# Fitting a nanobody to the charged surface of a MerR family regulator

The chemical problem at this site was that greasy and charged groups lay side by side. The target, a MerR family transcriptional regulator from Myxococcia (possibly just one domain of it), presented leucines and a phenylalanine among carboxylates and arginines. A binder had to cover the hydrophobic groups without leaving buried charges short of partners.

Target sequence: MTRRSVRTSEVLVFLGAREETAFFRRLREEGLFEGAELAPEEAEELRLAKLLMEELGVNAEGVDVALHLRRRLFALEQRARALADALERERKKR

Starting nanobody: QVQLQESGGGLVQAGGSLRLSCAASGSTSRIKAFGWYRQAPGKEREQVAGIDRFDYPDYADSVKGRFTISRDNDTVYLQMNSLKPEDTAVYYCAAGRSLLIGGISHYGYWGQGTQVTVSS

All structures were models, and each call on whether a change strengthened, weakened or maintained binding came from computation rather than measurement. Numbering ran sequentially along each chain, with no antibody scheme. Substitutions were always in the binder, and each design was built from and compared with the incumbent, the best design up to that point.

## CDR3 and the neighbouring loops

The first design combined D52N, G103S and H106F. D52 had grazed target H68 and G103 target E42, while H106 lay against target F33 and hydrogen-bonded to its backbone and to E42. Predicted affinity rose, making this the incumbent. N52 remained peripheral, S103 hydrogen-bonded to target E42 and R71, and F106 packed against target L32 and F33. Binder L100 lost some packing, and G102 and S105 lost backbone bonds. Serine plausibly took over the polar job and left phenylalanine the greasy one, though neither was tested alone.

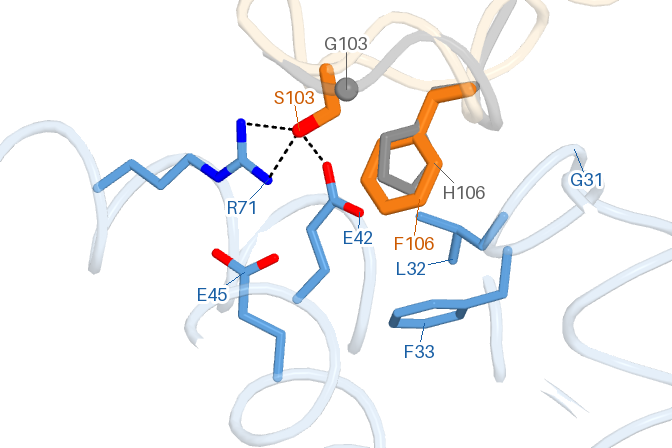
H106F and G103S near target L32, F33, E42 and R71, with old side chains gray, new ones orange and target residues blue. The close-ups each come from a single predicted structure, whose polar contacts are dashed; the text follows the consensus of the predictions, so the two can differ.

Next came L99V and S105D. L99 had packed against target D64, V65 and H68, with a backbone hydrogen bond to D64; S105 bonded to target E42 and the G35 backbone. Predicted affinity fell sharply, and no reliable complex emerged. Aspartate may have been repelled by E42, and valine had less reach than leucine.

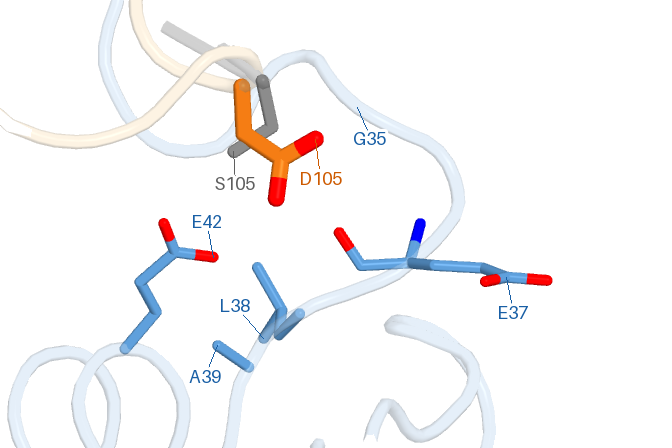
S105D near target G35, E37 and E42, laid onto the incumbent's pose.

L99F, L100N and G108S altered both CDR3 leucines and a glycine that skimmed target E34. Beside L99, L100 had rested on target L67, H68 and R71. The result was a large fall in predicted affinity, with the binding mode unresolved. Polar asparagine seemed a poor cover for L67, but the substitutions could not be separated.

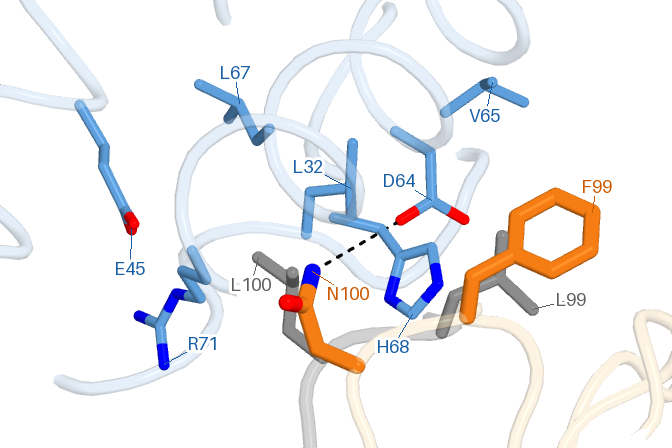
L100N and L99F near target D64, V65, L67, H68 and R71.

Another design carried R30N, L99N and S103Y. Binder R30 had formed a salt bridge with target E30, L99 sat on the D64 helix, and S103 linked target E42 and R71. Predicted affinity dropped steeply, leaving no trustworthy placement. Lost charge, lost hydrophobic surface or a crowded tyrosine could each have contributed.

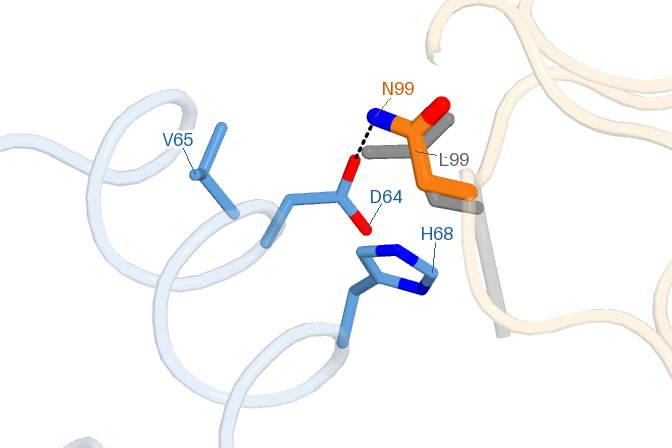
L99N beside target D64, V65 and H68.

F54R and F106R replaced the rings resting on target H68 and on target L32 and F33, respectively. Predicted affinity fell heavily, and the model settled on no clear pose. Although the site was rich in acids, these particular spots probably called for nonpolar surface.

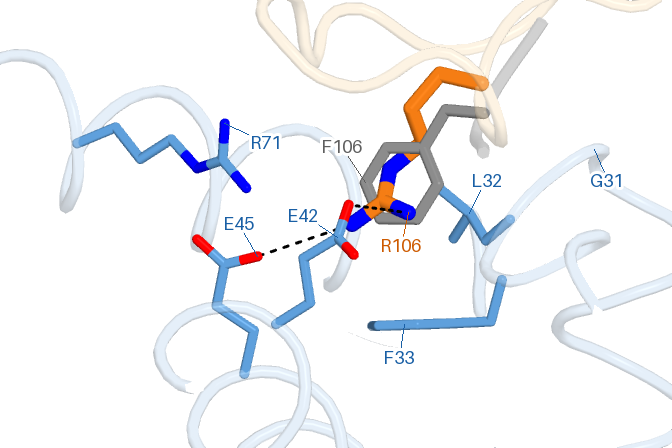
F106R near target L32, F33 and E42.

R30Q, G102L and S103D changed the arginine paired with target E30, a glycine brushing target R71, and the serine between target E42 and R71. A large loss of predicted affinity followed, without a dependable structure. Aspartate might have suited R71, but it would also have faced the negative charge of E42.

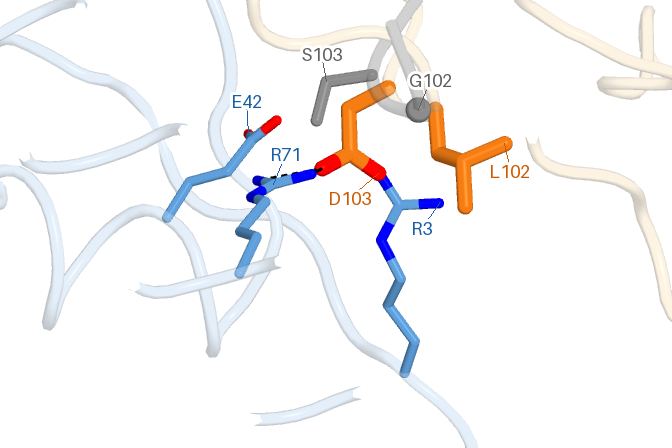
S103D and G102L near target E42 and R71.

With L99D and S105A, the contacts concerned were leucine's packing on target D64, V65 and H68 and serine's bonds to target G35 and E42. Predicted affinity went far down, and docking was uncertain. A carboxylate beside D64 was a likely liability, and alanine lacked a hydroxyl to offer E42.

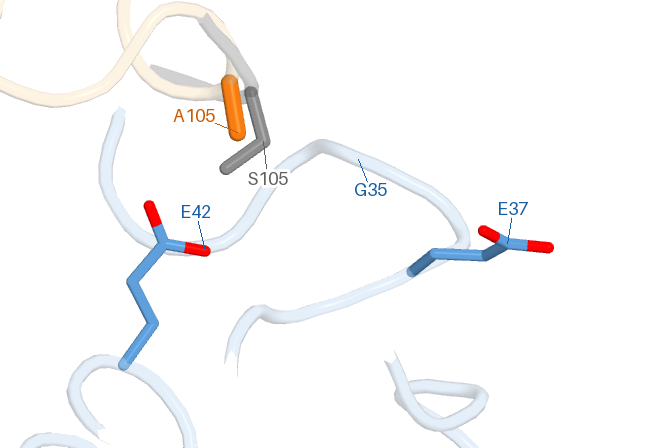
S105A near target G35, E37 and E42.

K32G, Y56F and F106E spanned all three CDRs. Binder K32 had formed salt bridges with target E30 and D64, Y56 leaned on target H68 and R72, and F106 covered target L32 and F33. Predicted affinity declined greatly, and no credible pose was found. Removing a cation and placing an acid on a greasy patch both looked more costly than deleting tyrosine's hydroxyl.

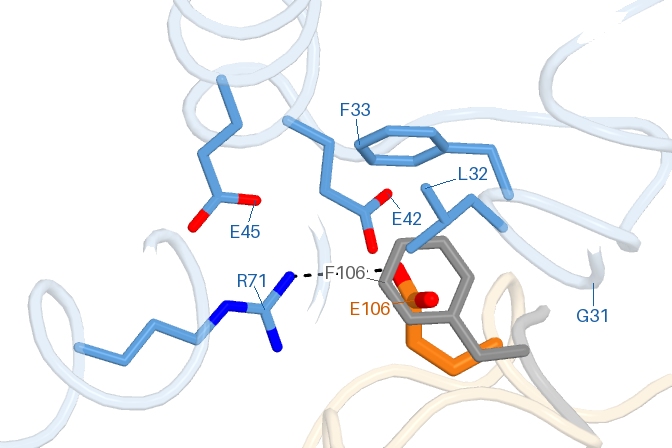
F106E near target L32, F33, E42 and E45.

## The H68 helix and the E34 loop

F54W and G108R changed the ring on target H68 and the glycine at the edge of target E34. Predicted affinity rose substantially, and the design became the incumbent. W54 spread across target V65, H68 and L69, while R108 formed a salt bridge with E34. Binder L100 regained target L32, though R97 and S103 shed some packing. A broader ring on the helix and a cation beside an acid were both plausible sources of the gain.

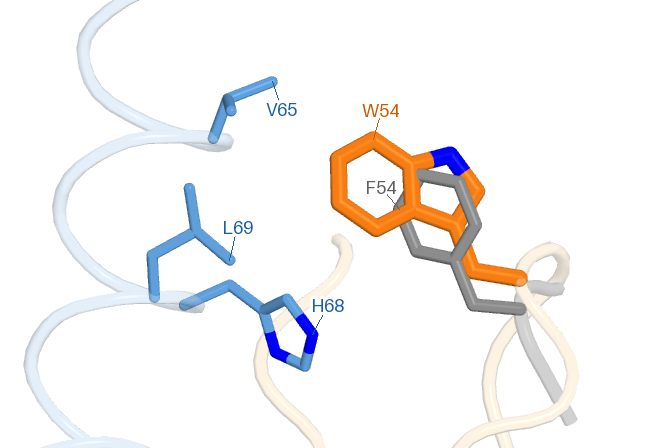
F54W against target V65, H68 and L69.

In the design with Y56I and S98R, the tyrosine had touched target H68, and the serine had nestled against target L32 while hydrogen-bonding to D64. Predicted affinity fell a long way, with no convincing complex. Arginine offered D64 a complementary charge but may have been too large for the space.

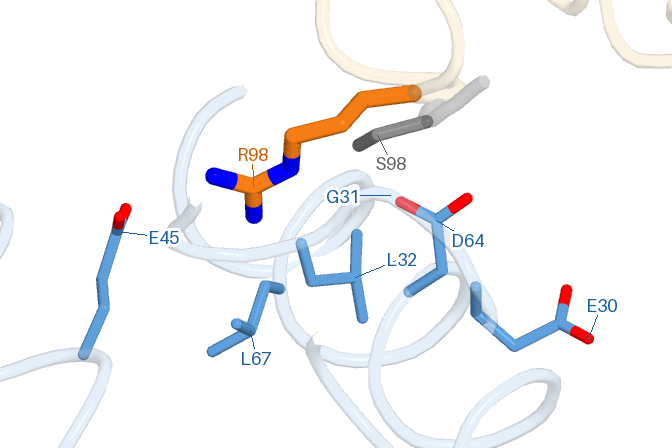
S98R among target E30, G31, L32, D64 and L67.

P57A, R97T and L99F were tried together. P57 had no lasting contact, R97 paired with target E34, and L99 lay on target D64, V65 and H68. The fall in predicted affinity was large. A57 stayed clear of the target, F99 kept leucine's contacts, and T97 traded the salt bridge for a hydrogen bond to the target E30 backbone. Binder R108 also reached the target R28 backbone. The missing charge pair was a reasonable suspect, although phenylalanine might have fitted less well despite touching the same residues.

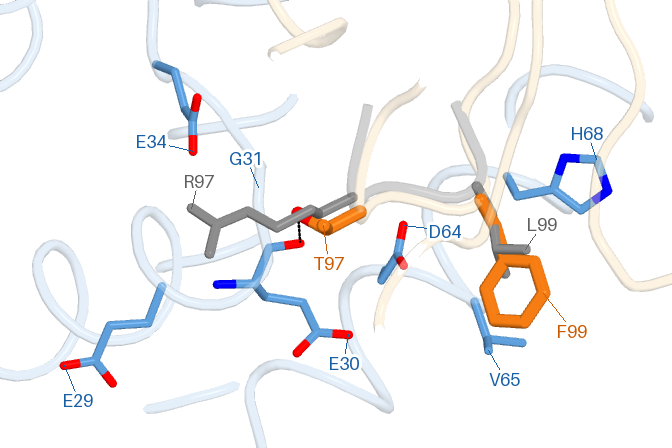
L99F and R97T near target E30, E34, D64, V65 and H68.

W54F and G102Y altered the tryptophan spanning target V65, H68 and L69 and the glycine near target R71. Predicted affinity dropped markedly. F54 reached only H68. Y102 packed against R71, but binder L100 and S103 lost their contacts with that arginine, and F106 left target F33. The smaller footprint supported a role for tryptophan, though tyrosine's apparent disturbance of CDR3 could also have explained the loss.

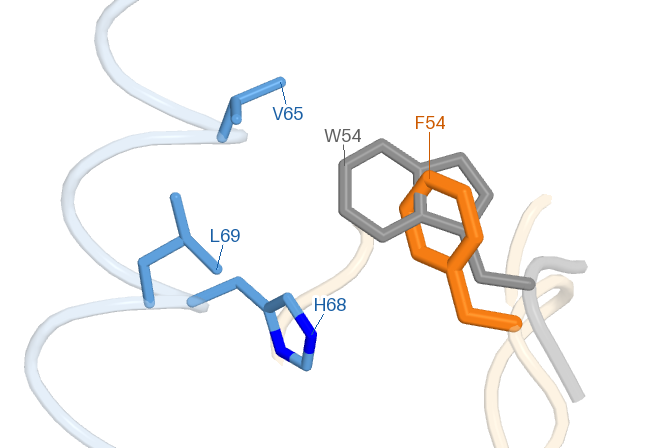
W54F beside target V65, H68 and L69.

## CDR3 and the rim of the site

N52R, L99D and F106M replaced an asparagine skimming target H68, the leucine on the D64 helix, and the ring then touching target L32, F33 and E42. Predicted affinity sank far below the incumbent's, and the pose was indeterminate. Aspartate again risked repulsion from D64, so little could be concluded about methionine or arginine.

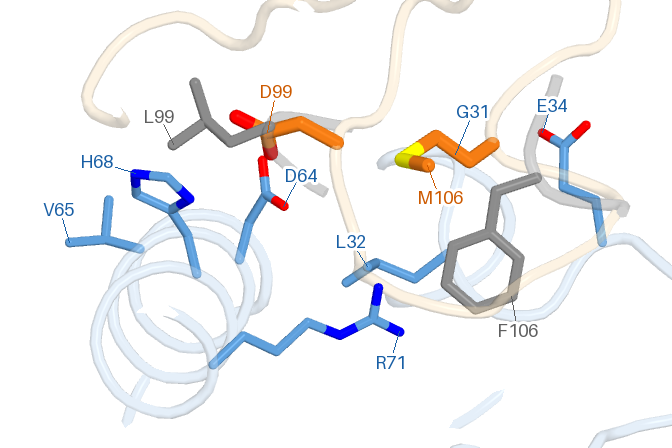
L99D and F106M near target L32, D64, V65 and H68, laid onto the incumbent's pose.

L99Y and S105Y put tyrosines in place of that same leucine and a serine by then only lightly touching target E34, G35, E37 and E42. Predicted affinity fell steeply, and no reliable arrangement appeared. The added bulk may have kept the loop from seating.

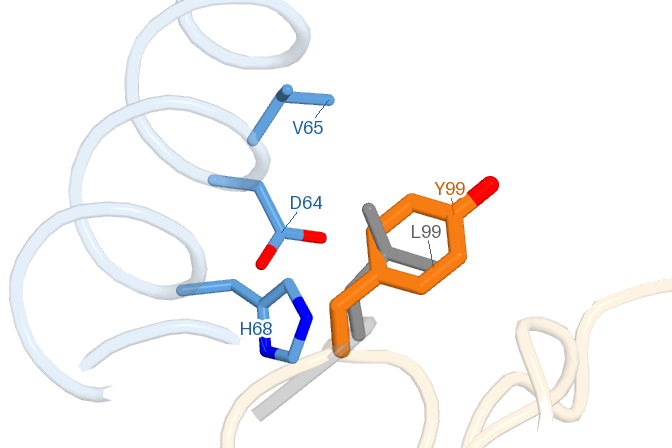
L99Y beside target D64, V65 and H68.

S103G and S105G removed the hydroxyl bonded to target E42 and R71 and the one loosely facing the E34 loop. Again, predicted affinity was much lower. G103 scarcely reached its former partners, while G105 made backbone hydrogen bonds with target E34 and G35. Those bonds apparently did not make up for the lost serine links or the extra flexibility of glycine.

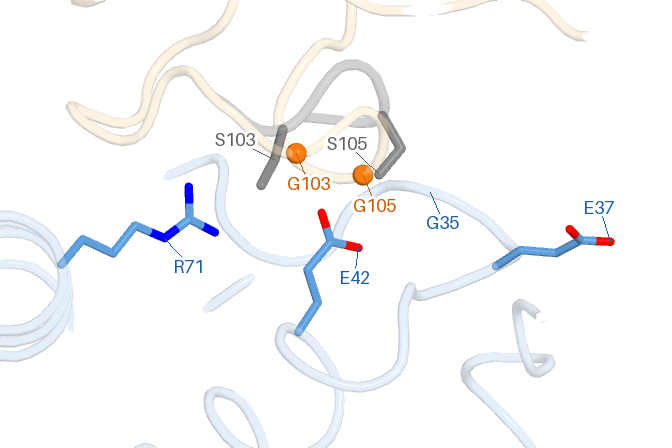
S105G and S103G near target G35, E37, E42 and R71.

R30T, S98A and S103D each replaced a hydrogen-bonding residue. Binder R30 had bonded to the target E29 backbone, S98 to target D64, and S103 to target E42 and R71. Predicted affinity suffered a large fall, and the complex was poorly defined. Neither alanine nor aspartate could donate the hydrogen bond that serine had likely supplied to an acid.

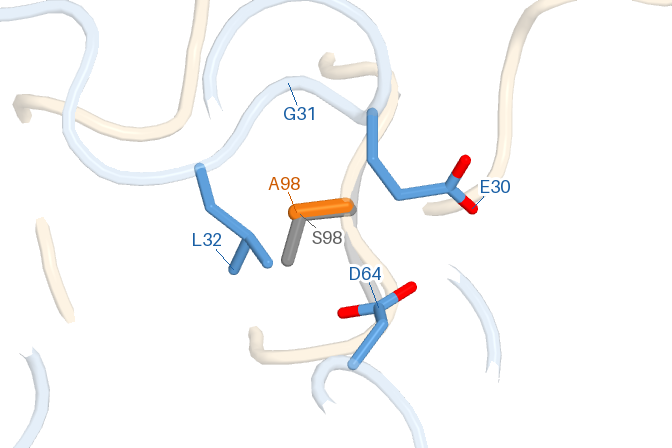
S98A near target L32 and D64, laid onto the incumbent's pose.

The design with R30Y, Y56N and S105Y changed residues that had bonded to target E29, packed on target H68 and brushed the E34 loop, respectively. Predicted affinity fell considerably, with no firm pose. Losing the ring against H68 was one possible cause among several.

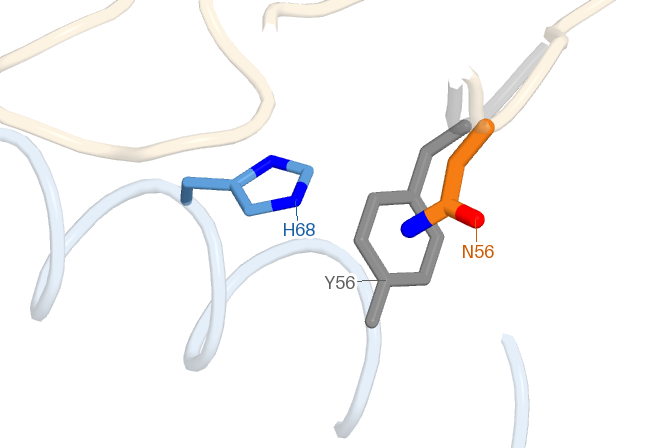
Y56N beside target H68, laid onto the incumbent's pose.

Y56I, P57R and S105E involved the tyrosine on target H68, its noncontacting proline neighbour, and the serine near target E34, E37 and E42. There was a steep fall in predicted affinity, and the binder could not be placed with confidence. Glutamate among those acids probably met repulsion, and the CDR2 changes may have added to the damage.

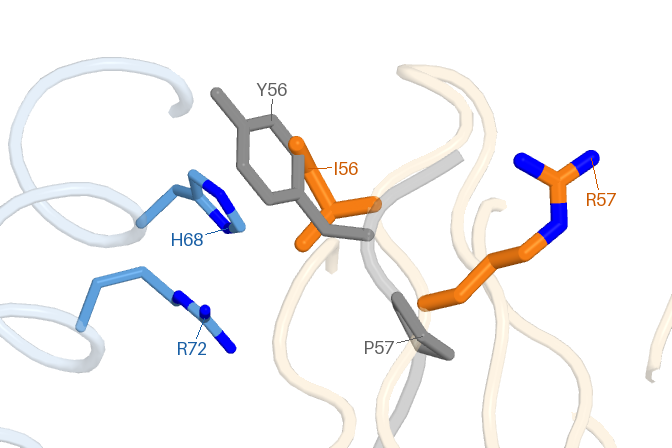
Y56I and P57R near target H68 and R72.

R53S, L100I and I104E changed two residues with no persistent target contact and the leucine touching target L32, L67, H68 and R71. Predicted affinity rose, and this design replaced the incumbent. S53 and E104 stayed off the target. I100 kept L67, H68 and R71 but released L32, while binder S98 gained packing on target G31. These contacts did not clearly explain the improvement.

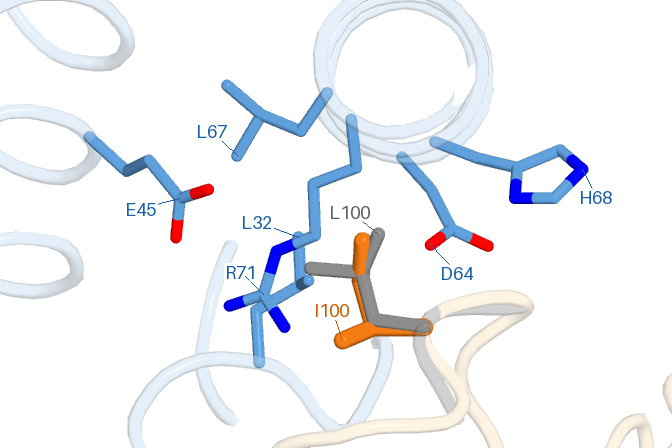
L100I among target L32, L67, H68 and R71.

## The whole interface

That design was the best overall, with a confidently modelled interface and predicted affinity far above the starting nanobody's. It carried D52N, R53S, F54W, L100I, G103S, I104E, H106F and G108R, and its N52 hydrogen-bonded to target H68.

Final nanobody: QVQLQESGGGLVQAGGSLRLSCAASGSTSRIKAFGWYRQAPGKEREQVAGINSWDYPDYADSVKGRFTISRDNDTVYLQMNSLKPEDTAVYYCAAGRSLIIGSESFYRYWGQGTQVTVSS

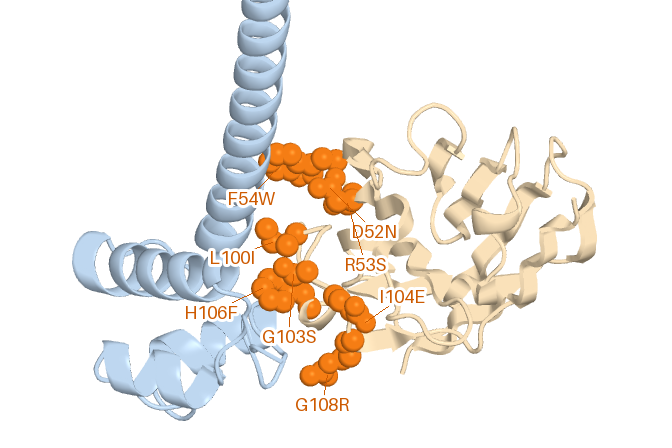
The final complex, with the target pale blue, the binder pale orange and side chains that differ from the start as orange spheres.

Because substitutions always came in groups, preferences at single positions remained inferences. The predictions favored nonpolar cover for the target helix from D64 to R72: tryptophan at binder position 54, tyrosine at 56, leucine at 99, and isoleucine or leucine at 100. Every design that replaced L99 or Y56 fared much worse. Target L32 and F33 were best covered by phenylalanine at 106.

Around that core, the predictions favored small hydroxyl side chains at binder positions 98 and 103, serving target D64 and the E42–R71 pair. They also favored positive charges facing the acids, with binder K32 at target E30 and D64, binder R97 and R108 at target E34, and binder R30 by the target E29 backbone.

The changes to avoid, on these predictions, were acids at binder positions 99, 103, 105 and 106, arginine in place of the packing rings, and bulky residues at 98, 102, 103 and 105. The one added acid that was carried forward, E104, made no steady contact with the target.